Changes to a minibinder against a Nudix hydrolase domain-containing protein

Target sequence: MRWQVFGRRRVYGSEWVELWLDDVEIPGVGRVEHHVLRMPRACATAVVTDERGRFLLLYRHRFITGRWGWELPAGWVEAGEEPAAAIAREVEEETGWRPGRVEPLTEYFALTGISDARFHAFHVTGCTYVGEPRDAAEATRVEWLPEAEVVELLTGGQVSDGATQAALSYYLGPHRLAGG

Starting binder sequence: MTFEELLRKAQNGELKSYQDASRAMDEVFEEAQRTGDWSFMPKSKDPNDVIGFAAALAAVYASSGFGRRLRR

In silico complex, binder last:
């Protein structure tokens, strides 16, 4: 069933996130103001591979979850910036590797029940090392991992980041099966 | 109430309906608006921290049974 929306108002806004109240009719509930988080910017992430089929991943701690985990490079798409350009910039800044080729992989909304947060996922190849990552304070390790190890990380629960799981799973399954 | 209290209530099953969850959120955000204290809102160059906050709010709605009512 389609929820009918009668209006919306912003309660809070920053350059990172906005909180809105949407005036909606929800079947079985009635007319309510639903809390919605809107992101001023889209996000980009990259599955980065080399000629040996290894994957570039970052190992980092997330204070919100209190967990260490393996993640793909990711960042905000800034105003006036194309998502492909954003991820090329973020890969270099976070890993010290400059992309050669950036190709679209998939797109998705991360949390459709509460937010319009959107991810653009890319497959990145042809990287050359250009030095220490500029944004190294947030990541502890940057590593090229063989595919078998990446699969082990996924199945072993060492990838708790949803954006990373989505992009890696898409690449390793549907994308590969479709001949990409 | 504080944002931490909201999460605690959700975790403990104290929010029994969509309306309970919505009102509890209103109490947190209206208090923040009144005091100007939005310190619990994410400020991050990393999208995943902002996504984590969104997931926490989604969990508040989910703890009330919202979205599962029609499955029975």
């Amino acid at each position: 069933m389609r929820w009918q929306v009668f209006g919306r108002r912003r309660v809070y806004g920053s350059e990172w996130v906005e909180l809105w109240l949407d005036d909606v009719e929800i079947p079985g509930v009635g007319r309510v103001e639903h809390h919605v988080l809107r992101m001023p910017r889209a996000c980009a992430t990259a599955v980065v591979t080399d000629e040996r089929g290894r994957f570039l991943l970052l190992y980092r701690h997330r204070f919100i979850t209190g967990r260490w985990g393996w993640e793909l490079p990711a960042g905000w798409v800034e105003a006036g910036e194309e998502p492909a350009a954003a991820i090329a910039r973020e890969v270099e800044e976070e890993t010290g590797w400059r992309p050669g080729r950036v190709e679209p992989l998939t797109e998705y909304f991360a949390l459709t029940g509460i937010s319009d947060a959107r991810f653009h996922a890319f497959h990145v190849t042809g990287c050359t090392y250009v030095g220490e990552p500029r944004d190294a304070a947030e990541a502890t390790r940057v590593e090229w991992l063989p595919e078998a190890e990446v699969v082990e990380l996924l199945t072993g629960g060492q990838v708790s980041d949803g954006a990373t799981q989505a992009a890696l799973s898409y690449y390793l399954g549907p994308h590969r099966l479709a001949g990409g | 109430m504080t944002f931490e209290e909201l999460l605690r209530k959700a975790q403990n099953g104290e929010l029994k309906s969509y309306q309970d969850a919505s009102r509890a959120m209103d109490e947190v955000f209206e208090e923040a608006q009144r005091t100007g204290d939005w310190s619990f809102m994410p400020k991050s160059k990393d999208p995943n921290d902002v996504i984590g906050f969104a997931a926490a709010l989604a969990a508040v709605y989910a703890s009330s049974g919202f979205g599962r009512r029609l499955r029975r």

All structures and binding outcomes described here are computed predictions, not measurements.

Mutant 1. If the binder is changed by Ala58Leu, it is predicted to bind less strongly than the starting design. Ala58, in the binder's third helix, rests against target Ile114, whereas the leucine mutant has no reliable docked position. Leucine suits a hydrophobic neighbor chemically, so the likely difficulty is a lack of room. The starting design remains the incumbent.

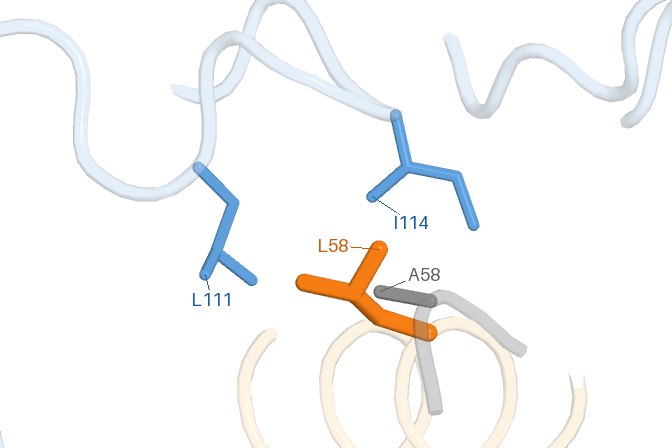
Ala58Leu near target Leu111 and Ile114, with the old side chain in gray, the new one in orange and target residues in blue. The close-ups each come from a single predicted structure, whose polar contacts are dashed; a bond that most other predictions lack is treated as absent in the text.

Mutant 2. The Asp46Glu mutant's engagement with the target likely remains steady. Asp46, in the loop before the third helix, forms salt bridges with target Arg60 and Arg62 and lies near the like-charged target Glu138. The longer glutamate keeps the Arg60 bridge and the unfavorable neighbor but loses the Arg62 bridge. Retaining the negative charge appears to be enough. The incumbent keeps aspartate.

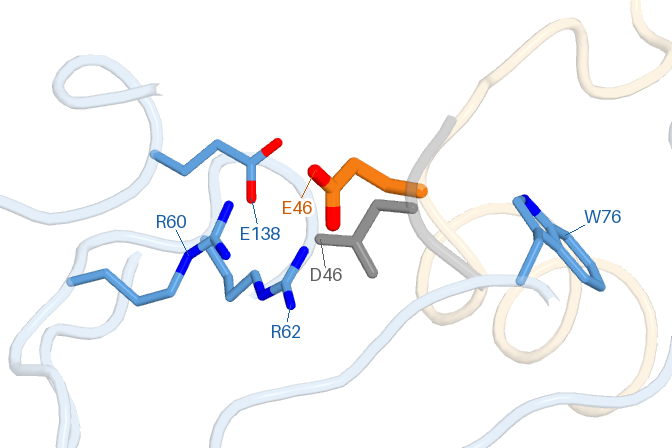
Asp46Glu with target Arg60, Arg62, Trp76 and Glu138.

Mutant 3. The change is Asp46Ile, and the predicted outcome for binding is a steep decline. Isoleucine cannot replace aspartate's salt bridges to target Arg60 and Arg62, and the mutant cannot be placed on the target with confidence. Since glutamate is tolerated here, the site probably needs an acid to answer the arginines. The change is dropped.

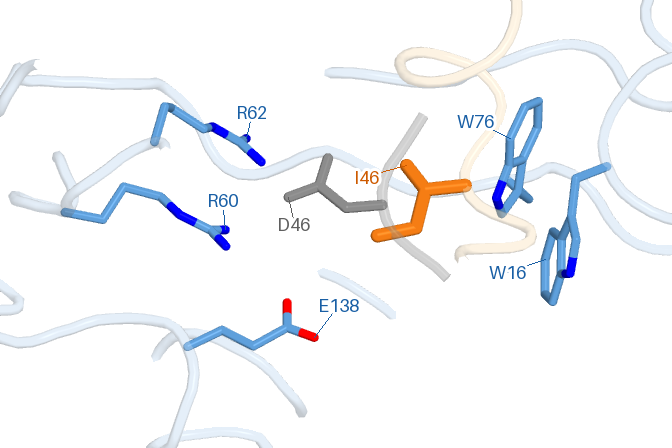
Asp46Ile, laid onto the earlier design's pose, with target Trp16, Arg60, Arg62, Trp76 and Glu138.

Mutant 4. With Ser44Val applied, predicted binding is reduced. Ser44, in the same binder loop, makes a backbone hydrogen bond to target Trp76, while the mutant yields no dependable bound arrangement. Valine offers the same backbone groups, so the contact alone does not explain the result. Its branched side chain may crowd the site or disfavor the loop's shape. Serine stays.

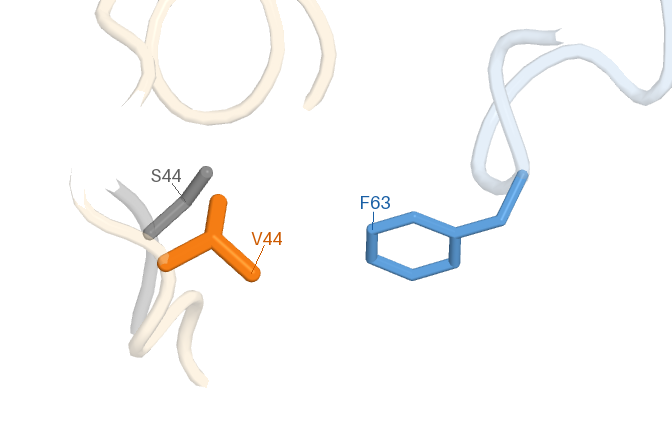
Ser44Val beside target Phe63.

Mutant 5. Phe53Leu, compared with the incumbent, is expected to produce equivalent binding. Both side chains lie against target Leu37 from the third helix, which suggests that this contact needs a hydrophobic group but not an aromatic ring. Elsewhere, binder Met41 gains contact with target Leu19 and binder Pro42 loses target Val17. The change is not carried forward.

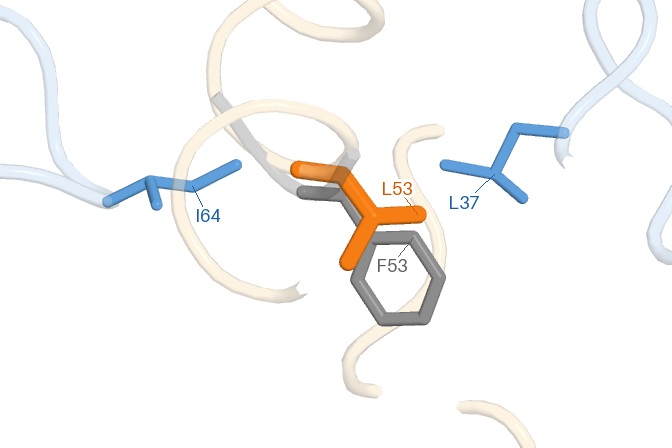
Phe53Leu with target Leu37 and Ile64.

Mutant 6. After Ser22Asn, the predicted affinity for the target is much higher. Ser22, in the second helix, only grazes target Glu33 and His35. Asparagine hydrogen bonds to both the backbone of Glu33 and to His35, and binder Tyr18 gains packing against target His34. An amide reaches farther than a hydroxyl and has separate donor and acceptor groups, which probably lets it fasten the helix to this target strand. This mutant becomes the incumbent.

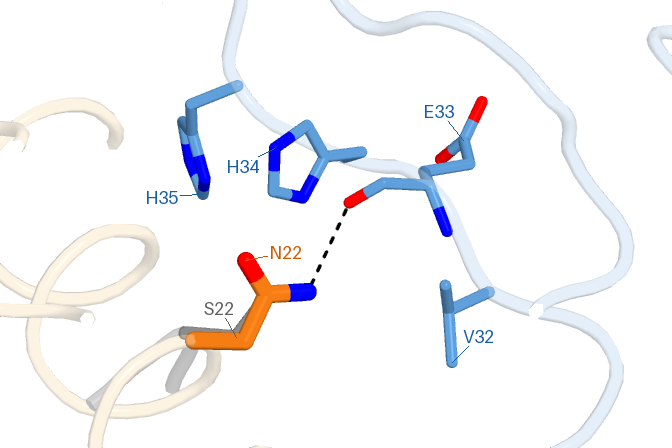
Ser22Asn with target Val32, Glu33, His34 and His35.

Mutant 7. If the binder is changed by Asp26Ser, it is expected to bind about as strongly as the incumbent. Asp26, a helical turn beyond Asn22, hydrogen bonds to target His35, which the shorter serine scarcely reaches. Binder Ala55 gains contact with target Leu111, and binder Asp46 is no longer close to target Glu138. The lost bond seems dispensable, perhaps because Asn22 already engages the histidine. The incumbent is unchanged.

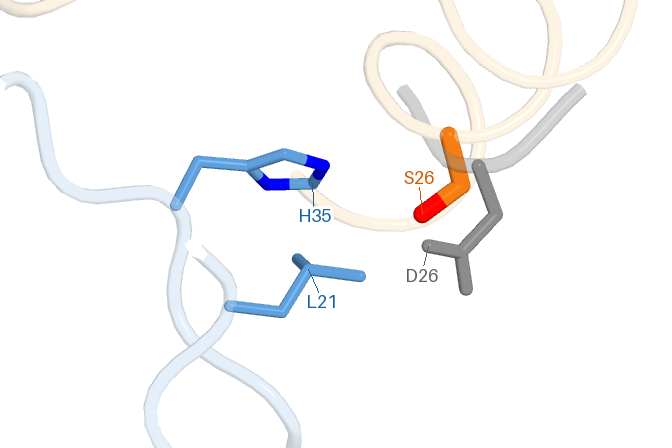
Asp26Ser with target Leu21 and His35.

Mutant 8. With Asp26Ser, Phe29Thr and Asn48Leu made together, the binder's engagement with the target likely intensifies. Ser26 again gives up the bond to target His35. Also in the second helix, Phe29 lies against target Leu19 and His35, whereas Thr29 hydrogen bonds to His35. At the start of the third helix, Asn48 rests on target Arg62, while Leu48 contacts Arg62, Glu71, Ala74, Phe119 and Asp161, plausibly filling a recess lined partly by nonpolar groups. Binder Gln19 and Gln33 pick up target Val29 and Val11, respectively. Binder Tyr61 loses its packing on target His34 and His35 and its bond to the His35 backbone. Asp26Ser is neutral alone, which points toward the other two changes, but neither is tested separately. All three enter the incumbent.

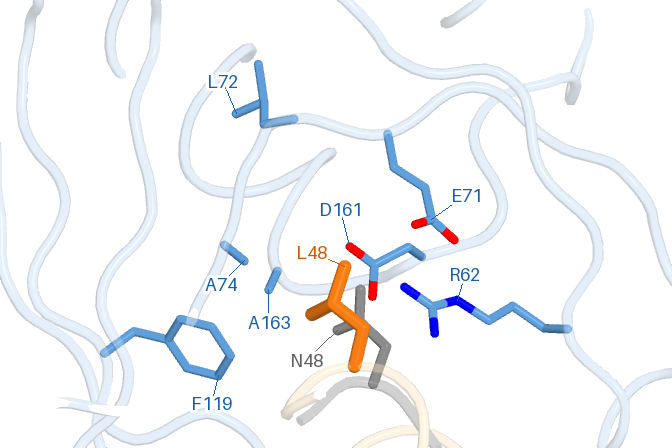
Asn48Leu with target Arg62, Glu71, Ala74, Phe119 and Asp161.

Mutant 9. The binder receives Pro42Asn, and the computed outcome for binding is a decline. The loop residue Pro42 sits against target Val17, whereas asparagine finds no lasting partner. Binder Gln33 also loses target Val11, although binder Met41 gains target Leu19. Proline probably supplies both a nonpolar surface and a restraint on the loop, and it is retained.

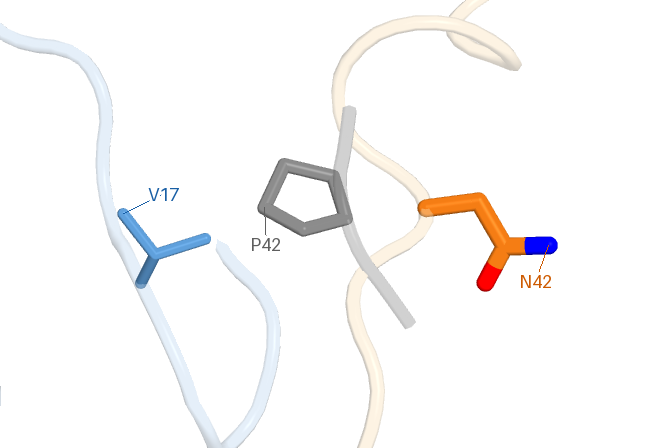
Pro42Asn beside target Val17.

Mutant 10. With Gln33Glu applied, predicted binding is maintained. Binder Gln33, late in the second helix, touches target Val11. Glutamate preserves that contact and adds a salt bridge to target Arg9. The new pair brings no evident benefit, possibly because water competes well for both charges. The incumbent keeps glutamine.

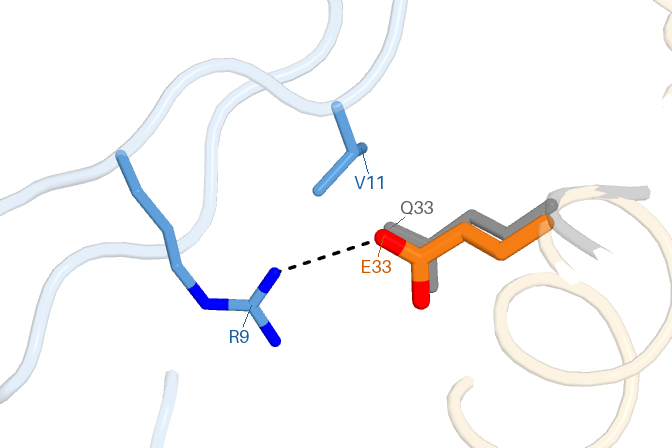
Gln33Glu with target Arg9 and Val11.

Mutant 11. Ala55Phe, set against the incumbent, produces far looser binding in the prediction. Alanine and phenylalanine both meet target Leu111 from the third helix, so the contacts do not account for the loss. As at position 58, a larger side chain may be hard to fit where the helix lies close to the target. The change is discarded.

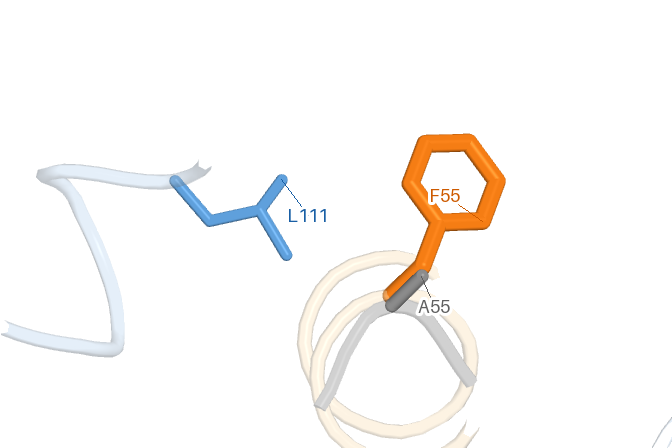
Ala55Phe beside target Leu111.

Mutant 12. After Lys43Asn, the modelled affinity is higher. Lys43, in the binder's loop, merely brushes target Trp16. Asparagine hydrogen bonds to target Ser14, and binder Met41 gains contact with target Leu19. That Met41 contact also appears in mutants 5 and 9, neither of which improves, so the likelier explanation is a short polar side chain tying the two loops together. This mutant becomes the incumbent.

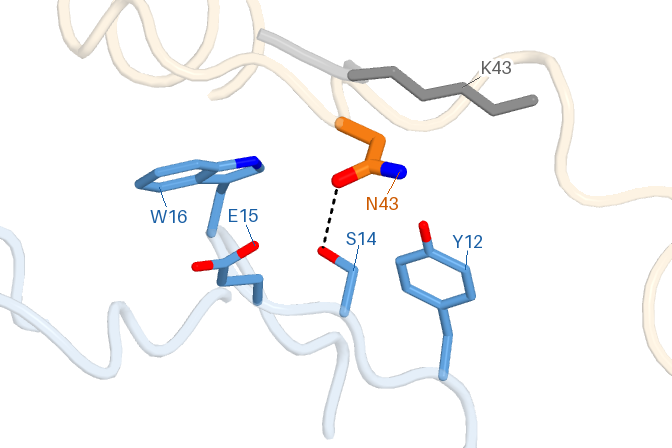
Lys43Asn with target Tyr12, Ser14, Glu15 and Trp16.

Mutant 13. If the binder is changed by Arg8Glu, it is predicted to bind about as strongly as before. Position 8 is in the first helix, and neither side chain makes persistent contact with the target. The charge reversal presumably happens too far from the interface to matter. Arginine stays.

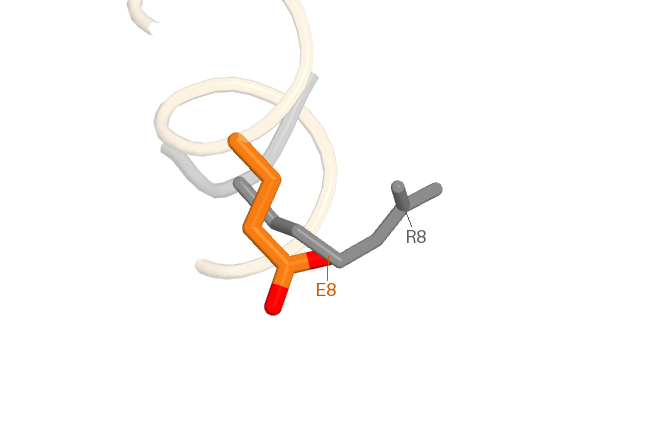
Arg8Glu, with no target residue close enough to be drawn.

Mutant 14. The Ala54Arg mutant's engagement with the target likely fades sharply. Ala54, in the third helix, lightly touches target Leu37, Met39, Leu111 and Ile114. Arginine presses against target Leu37 and Ala117, and the binder shifts position. Binder Asn22 and Asn43 lose their hydrogen bonds to target His35 and Ser14, and binder Met41 loses target Val17. A long, charged side chain in this hydrophobic patch seems to push the binder off its other anchors. The incumbent keeps alanine.

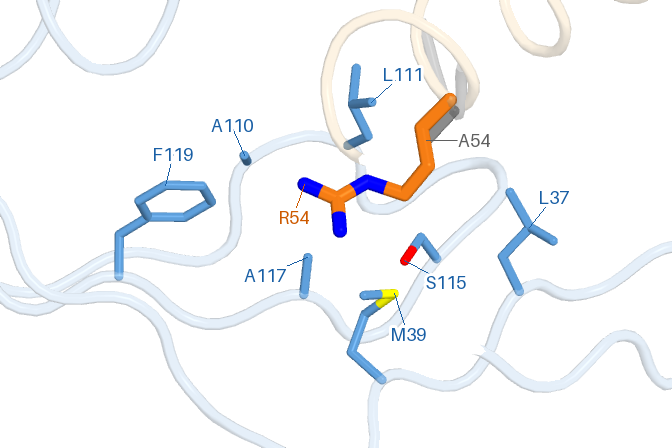
Ala54Arg with target Leu37, Met39, Leu111, Ala117 and Phe119.

Mutant 15. Gln33Ala, Pro42Lys and Leu48Glu are made together, and the predicted outcome for binding is a large decline. Ala33 loses glutamine's contact with target Val11. Lys42 only skims target Val17 and Ile64, where proline sits against Val17. Glu48 keeps leucine's contacts with target Arg62 and Asp161, but loses Ala74 and Phe119 and brings a negative charge close to Asp161. Binder Tyr61 regains the contacts lost in mutant 8, evidently without making up the difference. Lost nonpolar packing and charge repulsion are plausible causes, though no single change can be blamed. None is kept.

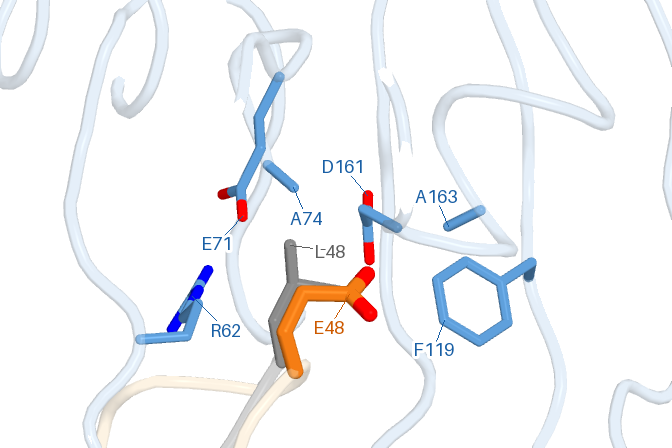
Leu48Glu with target Arg62, Glu71, Ala74, Phe119 and Asp161.

Mutant 16. With Phe66Val applied, binding is presumably maintained. Phe66, in the binder's C-terminal loop, lies against target Trp3 and Ile26 in the starting design but has no stable target contact in the incumbent. Valine has none either, which would explain why the ring is dispensable. The incumbent stands.

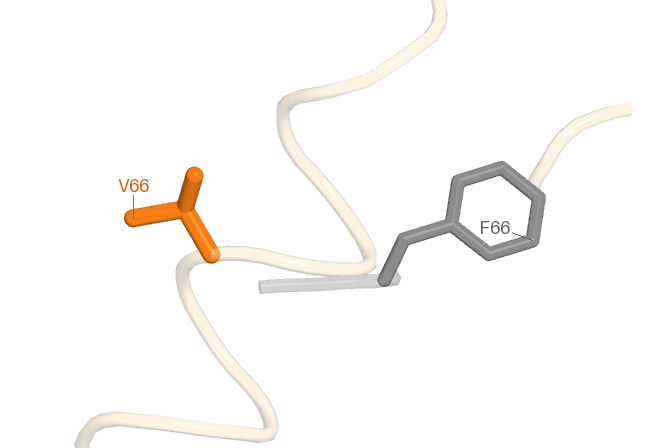
Phe66Val, with the old binder laid onto the new pose and no target residue close enough to be drawn.

The best design overall is mutant 12, which carries Ser22Asn, Asp26Ser, Phe29Thr, Lys43Asn and Asn48Leu. It has a confidently modelled interface and is predicted to bind much more strongly than the starting design.

Final binder sequence: MTFEELLRKAQNGELKSYQDANRAMSEVTEEAQRTGDWSFMPNSKDPLDVIGFAAALAAVYASSGFGRRLRR

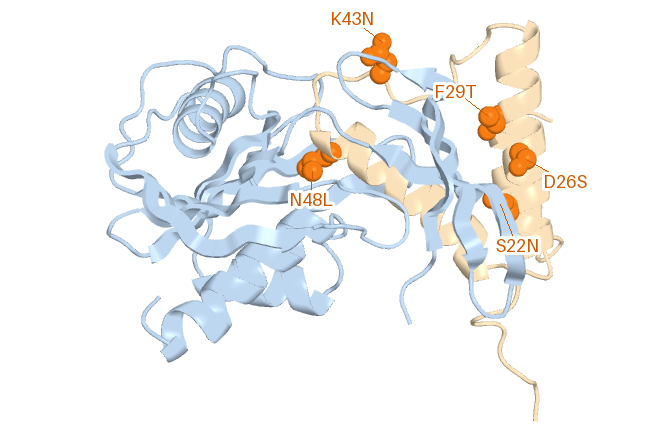
The whole final complex, with the target in pale blue, the binder in pale orange and the side chains that differ from the start as orange spheres.

Along the binder's second helix, the predictions favor short polar side chains facing the target strand at Glu33 and His35. Asparagine at 22 is the best-supported choice, with Thr29 adding a hydrogen bond as part of a combined change. Binder Tyr18, Met25 and Trp38 supply surrounding packing, though they are not varied.

In the binder's central loop, the predictions favor proline at 42 against target Val17, asparagine at 43 toward target Ser14, serine at 44 where the backbone meets target Trp76, and an acid at 46 facing target Arg60 and Arg62. Binder Asp49 also pairs with Arg62.

The third helix is predicted to do best with a closely fitted hydrophobic face: leucine at 48 near target Ala74 and Phe119, on evidence from combined changes only, phenylalanine or leucine at 53 against target Leu37, and alanines at 54, 55 and 58 near target Leu111 and Ile114. The predictions argue against putting bulky side chains in place of those alanines, removing the acid at 46, replacing Pro42 or branching position 44, and probably against placing an acid beside target Asp161.